Designing a nanobody against a gamma-butyrobetaine hydroxylase-like domain

The target is a gamma-butyrobetaine hydroxylase-like N-terminal domain-containing protein from Gammaproteobacteria, possibly a single domain of it: MDAPSALRNSRSETVLRLEWADGERQALSHARLRGACPCAQCKAARLRGVIATVDPDVRLERIALQGYGVQLVFSDGHERGIYPWDYLRELGGTP

The starting binder is a nanobody of 113 residues: DVQLQASGGGSVQAGGSLRLSCVASQNVLDTYAVGWYRQVPGSQRERVALIYKNLIIDAGSVEGRFTISRDNAKNSIYLQMNNLKPEDSAVYYCRAERYRAYWGQGTQVTVSS

Structure prediction before any mutation:
Amino acid sequence: MDAPSALRNSRSETVLRLEWADGERQALSHARLRGACPCAQCKAARLRGVIATVDPDVRLERIALQGYGVQLVFSDGHERGIYPWDYLRELGGTP
Amino acid sequence: DVQLQASGGGSVQAGGSLRLSCVASQNVLDTYAVGWYRQVPGSQRERVALIYKNLIIDAGSVEGRFTISRDNAKNSIYLQMNNLKPEDSAVYYCRAERYRAYWGQGTQVTVSS
């Protein structure tokens, strides 16, 4: 899956905006991204049936490029998630 | 080794604009992650914008006021800074990274209210 053409973080709107090479645009809320974290810890919690309580005020603070995706660092200190490009695009296609 | 030379800093009143330039010594910008960072004394350097191949990543702290661009023919990257605020005052550095990072010398931006 190819990288998008832009990742634009908005602190005031609490969204990450993605622009893809084919012109598709998506906006993913910071809370949606945090609740969908694909790290092993978050996956294990979801498999145990733990209802994840995501702070609606959580913010995306840093984005680190990882080649096949990005590591997202959140205001609650969570930084374990690496989001592949295809995963990000899938998230933006589902409300 | 890649050498980077930043320029274009200066003093401007709030609401003004500046354009920073960074020239690389080698024609390698299309394979490097290149970006602009800023530092206020006593703080860590903060990434303001990054461009890698065709991907642009903007920092939330600048909220669309800054635009990074690249001209591979001139081995240059730029930072167009609009609607400048006093909190944008800092030393700005360009950086190029592939296997290791190379830093330009800083250029001072001072925004007065």

The target site comprises strand residues S5 through S10, I63 and L65, loop residues P4, R11 and S12, and W85 on a helix. Numbering is sequential along each chain, with no antibody scheme applied. All structures and binding outcomes here are computed predictions, not measurements. Each design is made from the best so far, the incumbent, and compared with it. The first incumbent is the starting nanobody, which the model cannot place reliably on the target.

What happens with Y52L+I56L, which puts leucine at two positions in the binder's CDR2, neither with established contacts? The design underperforms in silico. Its placement is still uncertain, so no contact explains the loss.

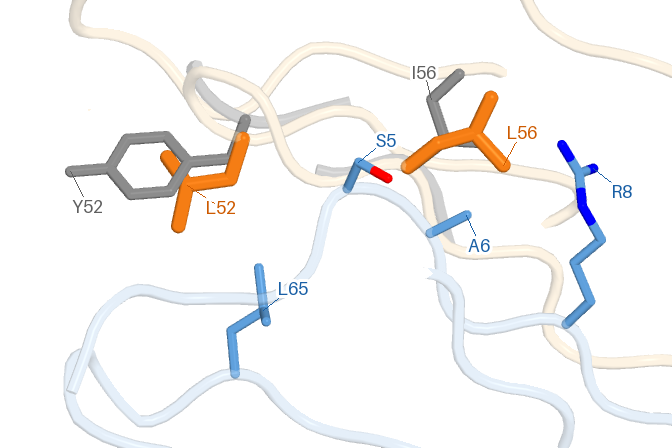
Y52L+I56L is shown with target S5, A6, R8 and L65, with old side chains gray, new ones orange and target residues blue. Throughout, dashed lines are the polar contacts of just the one model drawn; a bond that most other predictions lack is treated as absent in the text.

How about N54S+I57Y, which shortens a polar side chain and adds an aromatic ring to that same unplaced CDR2? The calculation disfavors the pair, and again no dependable binding mode emerges.

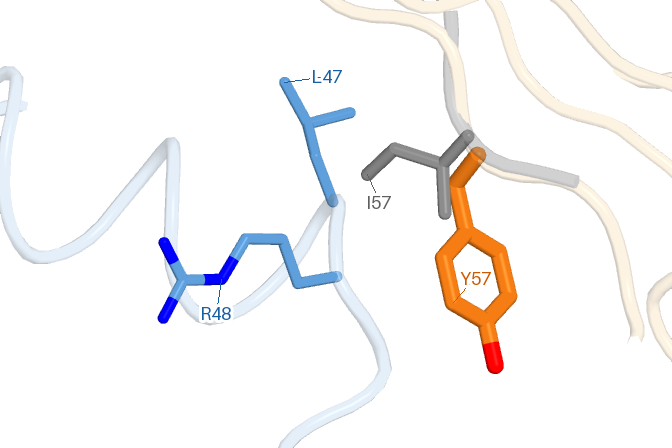
I57Y is shown with target L47 and R48, the old binder laid onto the new pose.

Does it help to neutralize a CDR2 charge with D58Q? By the model, this design is less likely to bind. Neither version has a trustworthy position on the target, so the cause stays open.

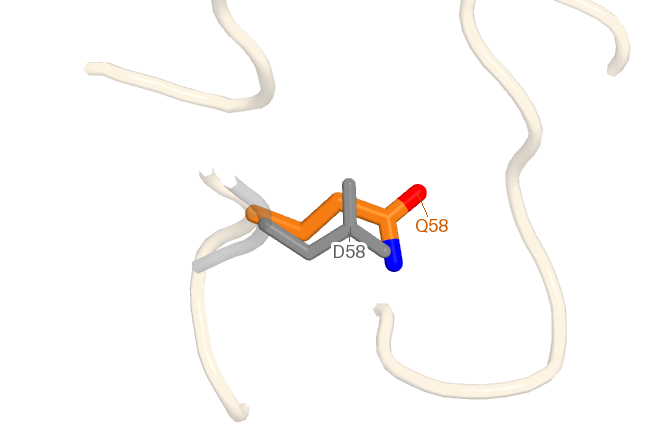
D58Q is shown with the old binder laid onto the new pose and no target residue close enough to draw.

What does L55N do, trading a hydrophobic CDR2 side chain for an amide of similar size? It is inferior by the score, with no reliable interface to interpret. The starting sequence remains the incumbent.

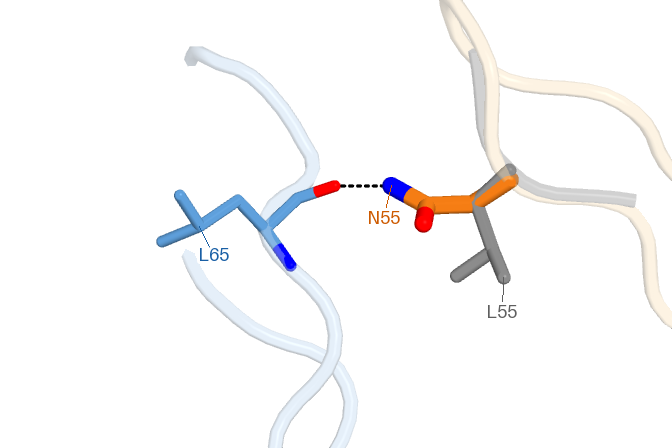
L55N is shown with target L65, the old binder laid onto the new pose.

What if I56F+Y99S adds a ring to CDR2 and removes one from CDR3, where neither old residue has a known partner? This design outperforms the start in silico and becomes the incumbent. The nanobody now has a defined position: its F56 forms backbone-to-backbone hydrogen bonds with target S5 and L7, as paired strands do, and rests against target A6 and R8. Binder S99 makes no lasting contact. Strand pairing probably anchors the complex, but the mutations arrive together, so neither can take the credit alone.

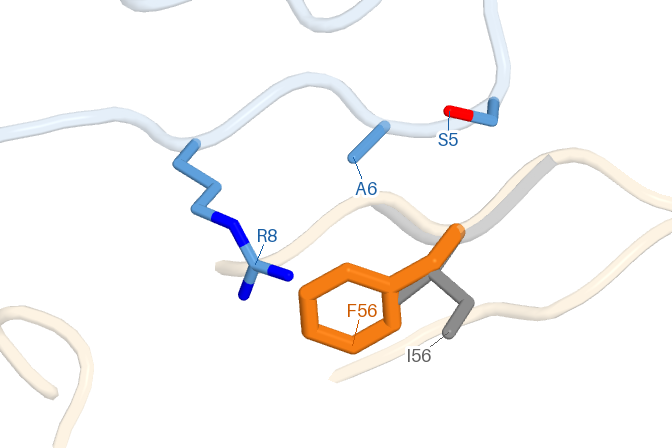
I56F is shown with target S5, A6 and R8.

With binder F56 lying against target A6 and R8, what follows from the polar substitution F56Q? The design is about level by the score, and the incumbent stays. Q56 keeps the backbone bonds but loses the packing, while binder D58 trades a hydrogen bond to the backbone of target N9 for a salt bridge with target R8. The gain may offset the losses.

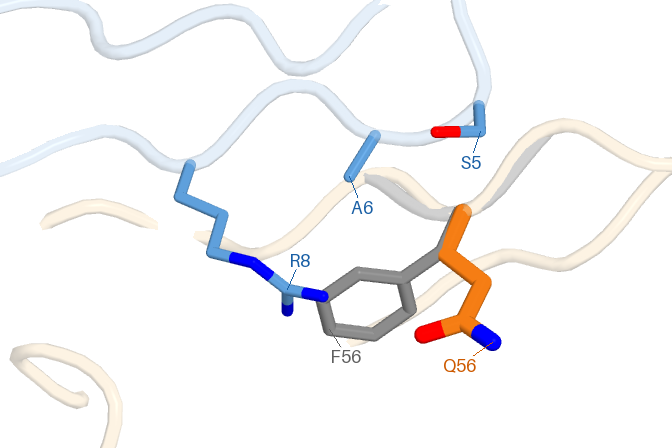
F56Q is shown with target S5, A6 and R8.

Binder Y52 leans on target L65, and binder L55 sits against target P4, A6 and W85, so how does Y52D+L55Q fare? It is far less likely to bind, by the model, and can no longer be placed with confidence. A charge and an amide probably suit these nonpolar surfaces poorly, though their separate effects are unknown.

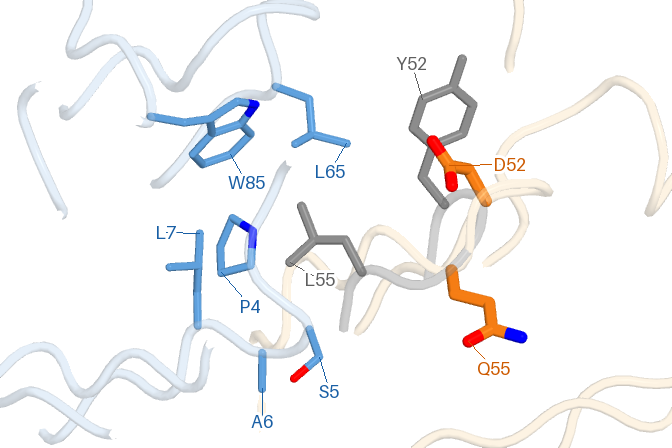
Y52D+L55Q is laid onto the earlier design's pose, with target P4, S5, A6, L7, L65 and W85.

Can leucine stand in for the ring beside target A6 and R8, as in F56L? The calculation disfavors it. Like glutamine, leucine keeps the backbone bonds and loses the packing, but this time no salt bridge appears elsewhere. That may be why the hydrophobic replacement does worse than the polar one.

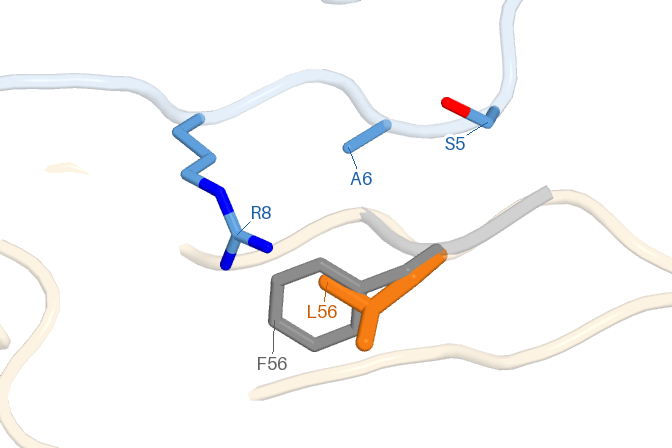
F56L is shown with target S5, A6 and R8.

Binder N54 only grazes target P4 and S5, so what comes of adding a charge with N54D? The design underperforms in silico. D54 retains just a faint contact with S5, a change too small to explain the result.

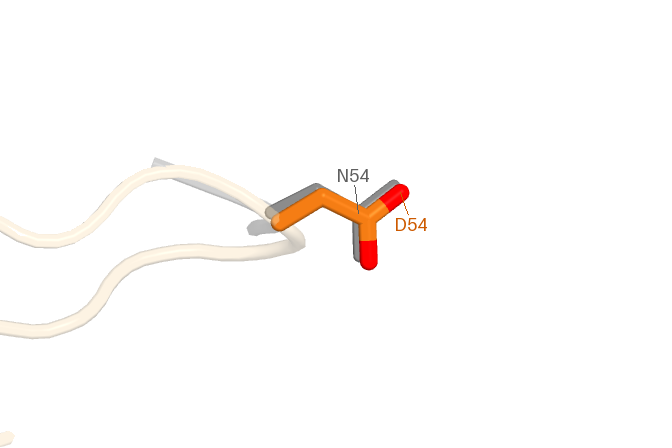
N54D is shown with no target residue near enough to draw.

And what of A59D, an aspartate further along CDR2, where alanine just brushes target N9? This design is far superior by the score and takes over as incumbent. The backbone of D59 hydrogen-bonds to N9, and binder D58 replaces its earlier bond to N9 with a backbone-to-backbone one, while binder E63 loses its packing against target S10. The likely benefit is longer strand pairing. The new bonds use the binder's backbone, so the carboxylate may act indirectly.

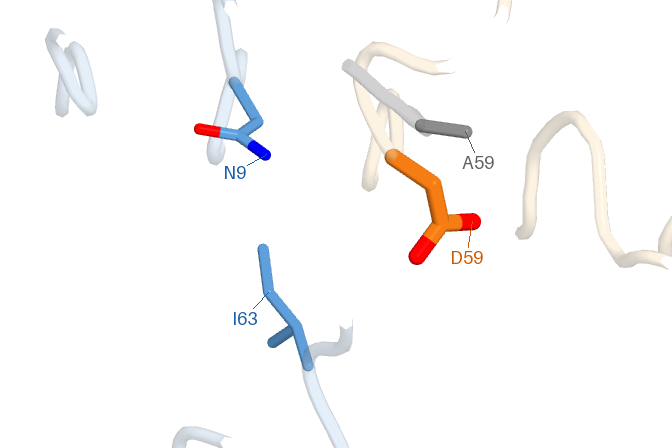
A59D is shown with target N9 and I63.

Given that binder D59 bonds to target N9 through its backbone, what happens when D59G removes the side chain? The calculation strongly disfavors the design. G59 scarcely reaches N9, and binder D58 and E63 revert to their earlier contacts. Since neither alanine nor glycine supports the longer pairing, aspartate plausibly helps hold the backbone in the required shape.

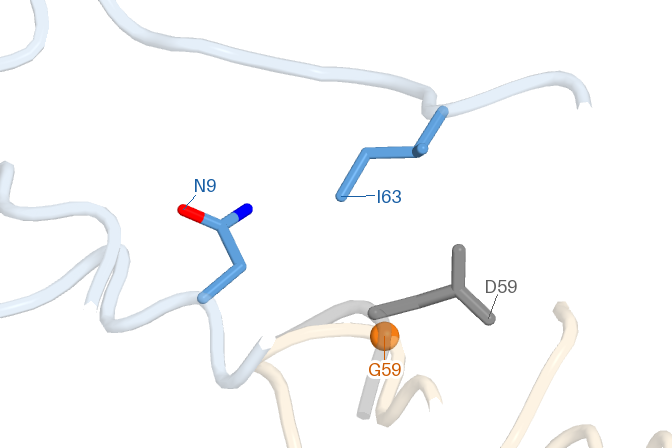
D59G is shown with target N9 and I63.

Does the charge reversal R98D matter, at a CDR3 position with no persistent target contact? By the model, binding is about as likely as before, and the mutation is not kept. D98 also stays out of the interface, which probably explains the tolerance, although binder L55 loses a contact with target L7.

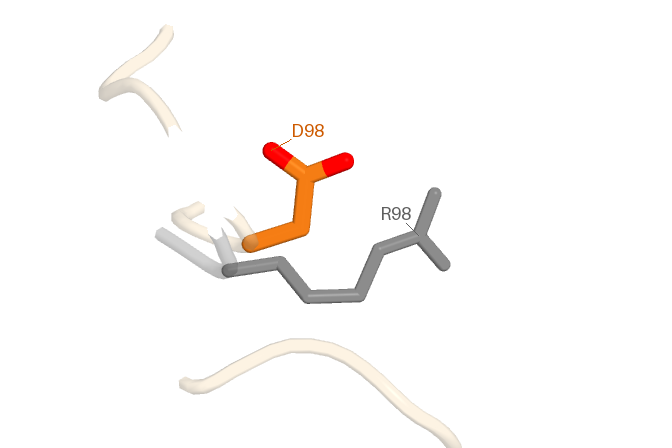
R98D is shown with no target residue within drawing range.

Binder I57 nestles against target L7, I63 and L65, so how does the larger ring of I57F do there? It underperforms in silico. F57 touches the same residues, but its neighbors shift: binder L55 gains target L65 and loses W85, binder Y52 loses L65, and binder F56 loses R8. The extra bulk appears to disturb the surrounding fit.

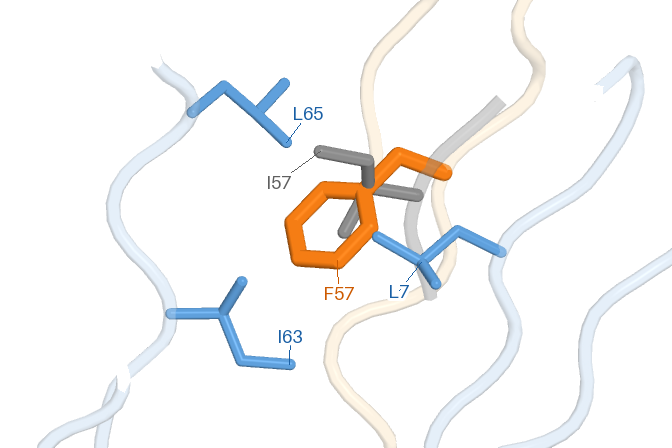
I57F is shown with target L7, I63 and L65.

What about I57N+D59M, which changes both that hydrophobic contact and the residue bonded to target N9? The design is far inferior by the score, and its placement becomes unreliable. Asparagine probably matches the nonpolar patch poorly, and methionine may not sustain the longer pairing, but the blame cannot be divided.

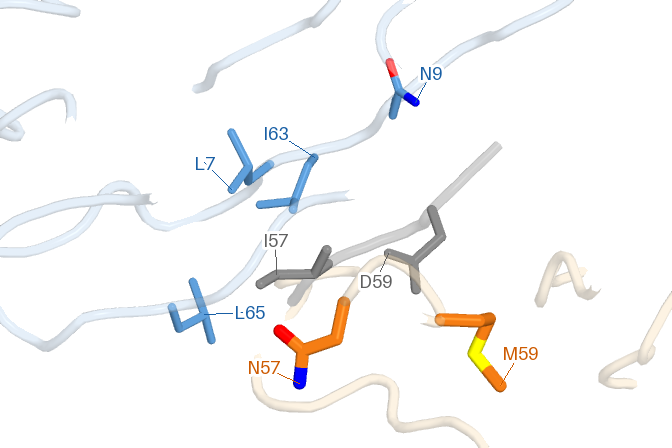
I57N+D59M is shown with target L7, N9, I63 and L65.

Binder L50 lightly touches target L65, while binder D58 pairs with the backbone of target L7 and N9 and lies against R8. What does L50V+D58L bring? It underperforms by a wide margin in silico, leaving no dependable pose. Losing an acid beside the positive R8 is a plausible cause, though the shorter valine may also contribute.

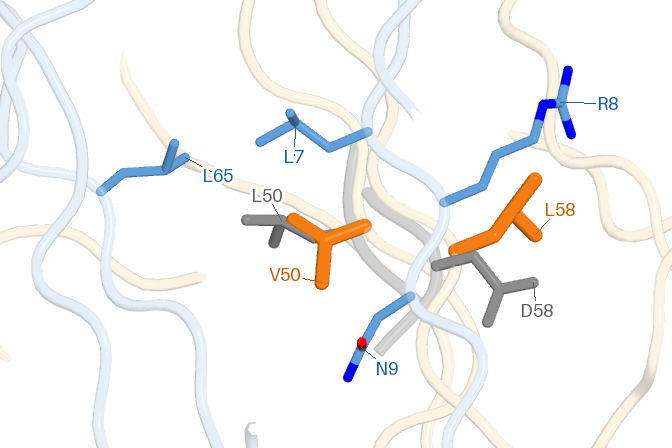
L50V+D58L is shown with target L7, R8, N9 and L65.

What does A33P do in CDR1, where alanine has no consistent contact with the target? The calculation favors it, and it becomes the incumbent. P33 makes a glancing contact with target L65, while binder L55 loses its packing on target L7 and binder I57 its packing on L65. Proline may usefully stiffen the backbone, but the contacts alone do not explain the gain.

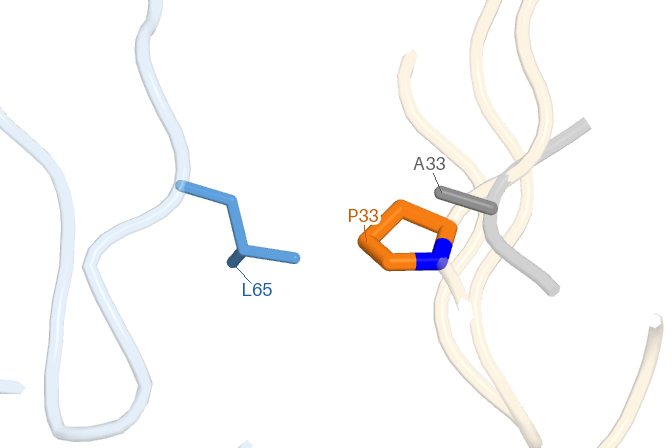
A33P is shown with target L65.

The best design overall carries A33P+I56F+A59D+Y99S and, by the model, is far more likely to bind than the start, with a confidently predicted interface: DVQLQASGGGSVQAGGSLRLSCVASQNVLDTYPVGWYRQVPGSQRERVALIYKNLFIDDGSVEGRFTISRDNAKNSIYLQMNNLKPEDSAVYYCRAERSRAYWGQGTQVTVSS

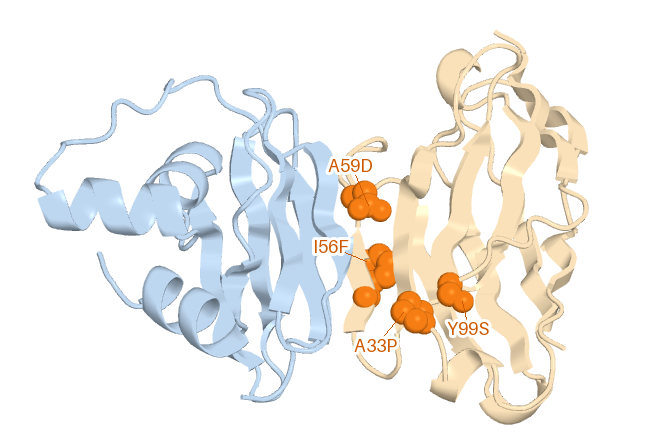
The final complex is shown with the target pale blue, the binder pale orange and the side chains that differ from the start as orange spheres.

What, then, does this target want? The predictions favor a CDR2 that pairs with its strand, with binder F56 and D58 bonding to the backbone of target S5, L7 and N9. At binder position 59 they strongly prefer aspartate to alanine or glycine. At 56, phenylalanine and glutamine do about equally well, and leucine does worse.

Around that strand, the favored design covers nonpolar surface with hydrophobic side chains: binder L55 on target P4, A6 and W85, binder I57 on target L7 and I63, and binder L50 and Y52 on target L65, with proline preferred to alanine nearby at 33. The framework adds polar contacts that no mutation here tests. Binder E46 forms a salt bridge with target R11, binder R47 bonds to the backbone of target I63, and binder E63 bonds to target S10 and S12.

The predictions argue against a bulky ring at binder position 57 or aspartate at 54. On the less direct evidence of paired mutations, they also discourage replacing Y52, L55 or I57 with strongly polar residues, or D58 with a hydrophobic one.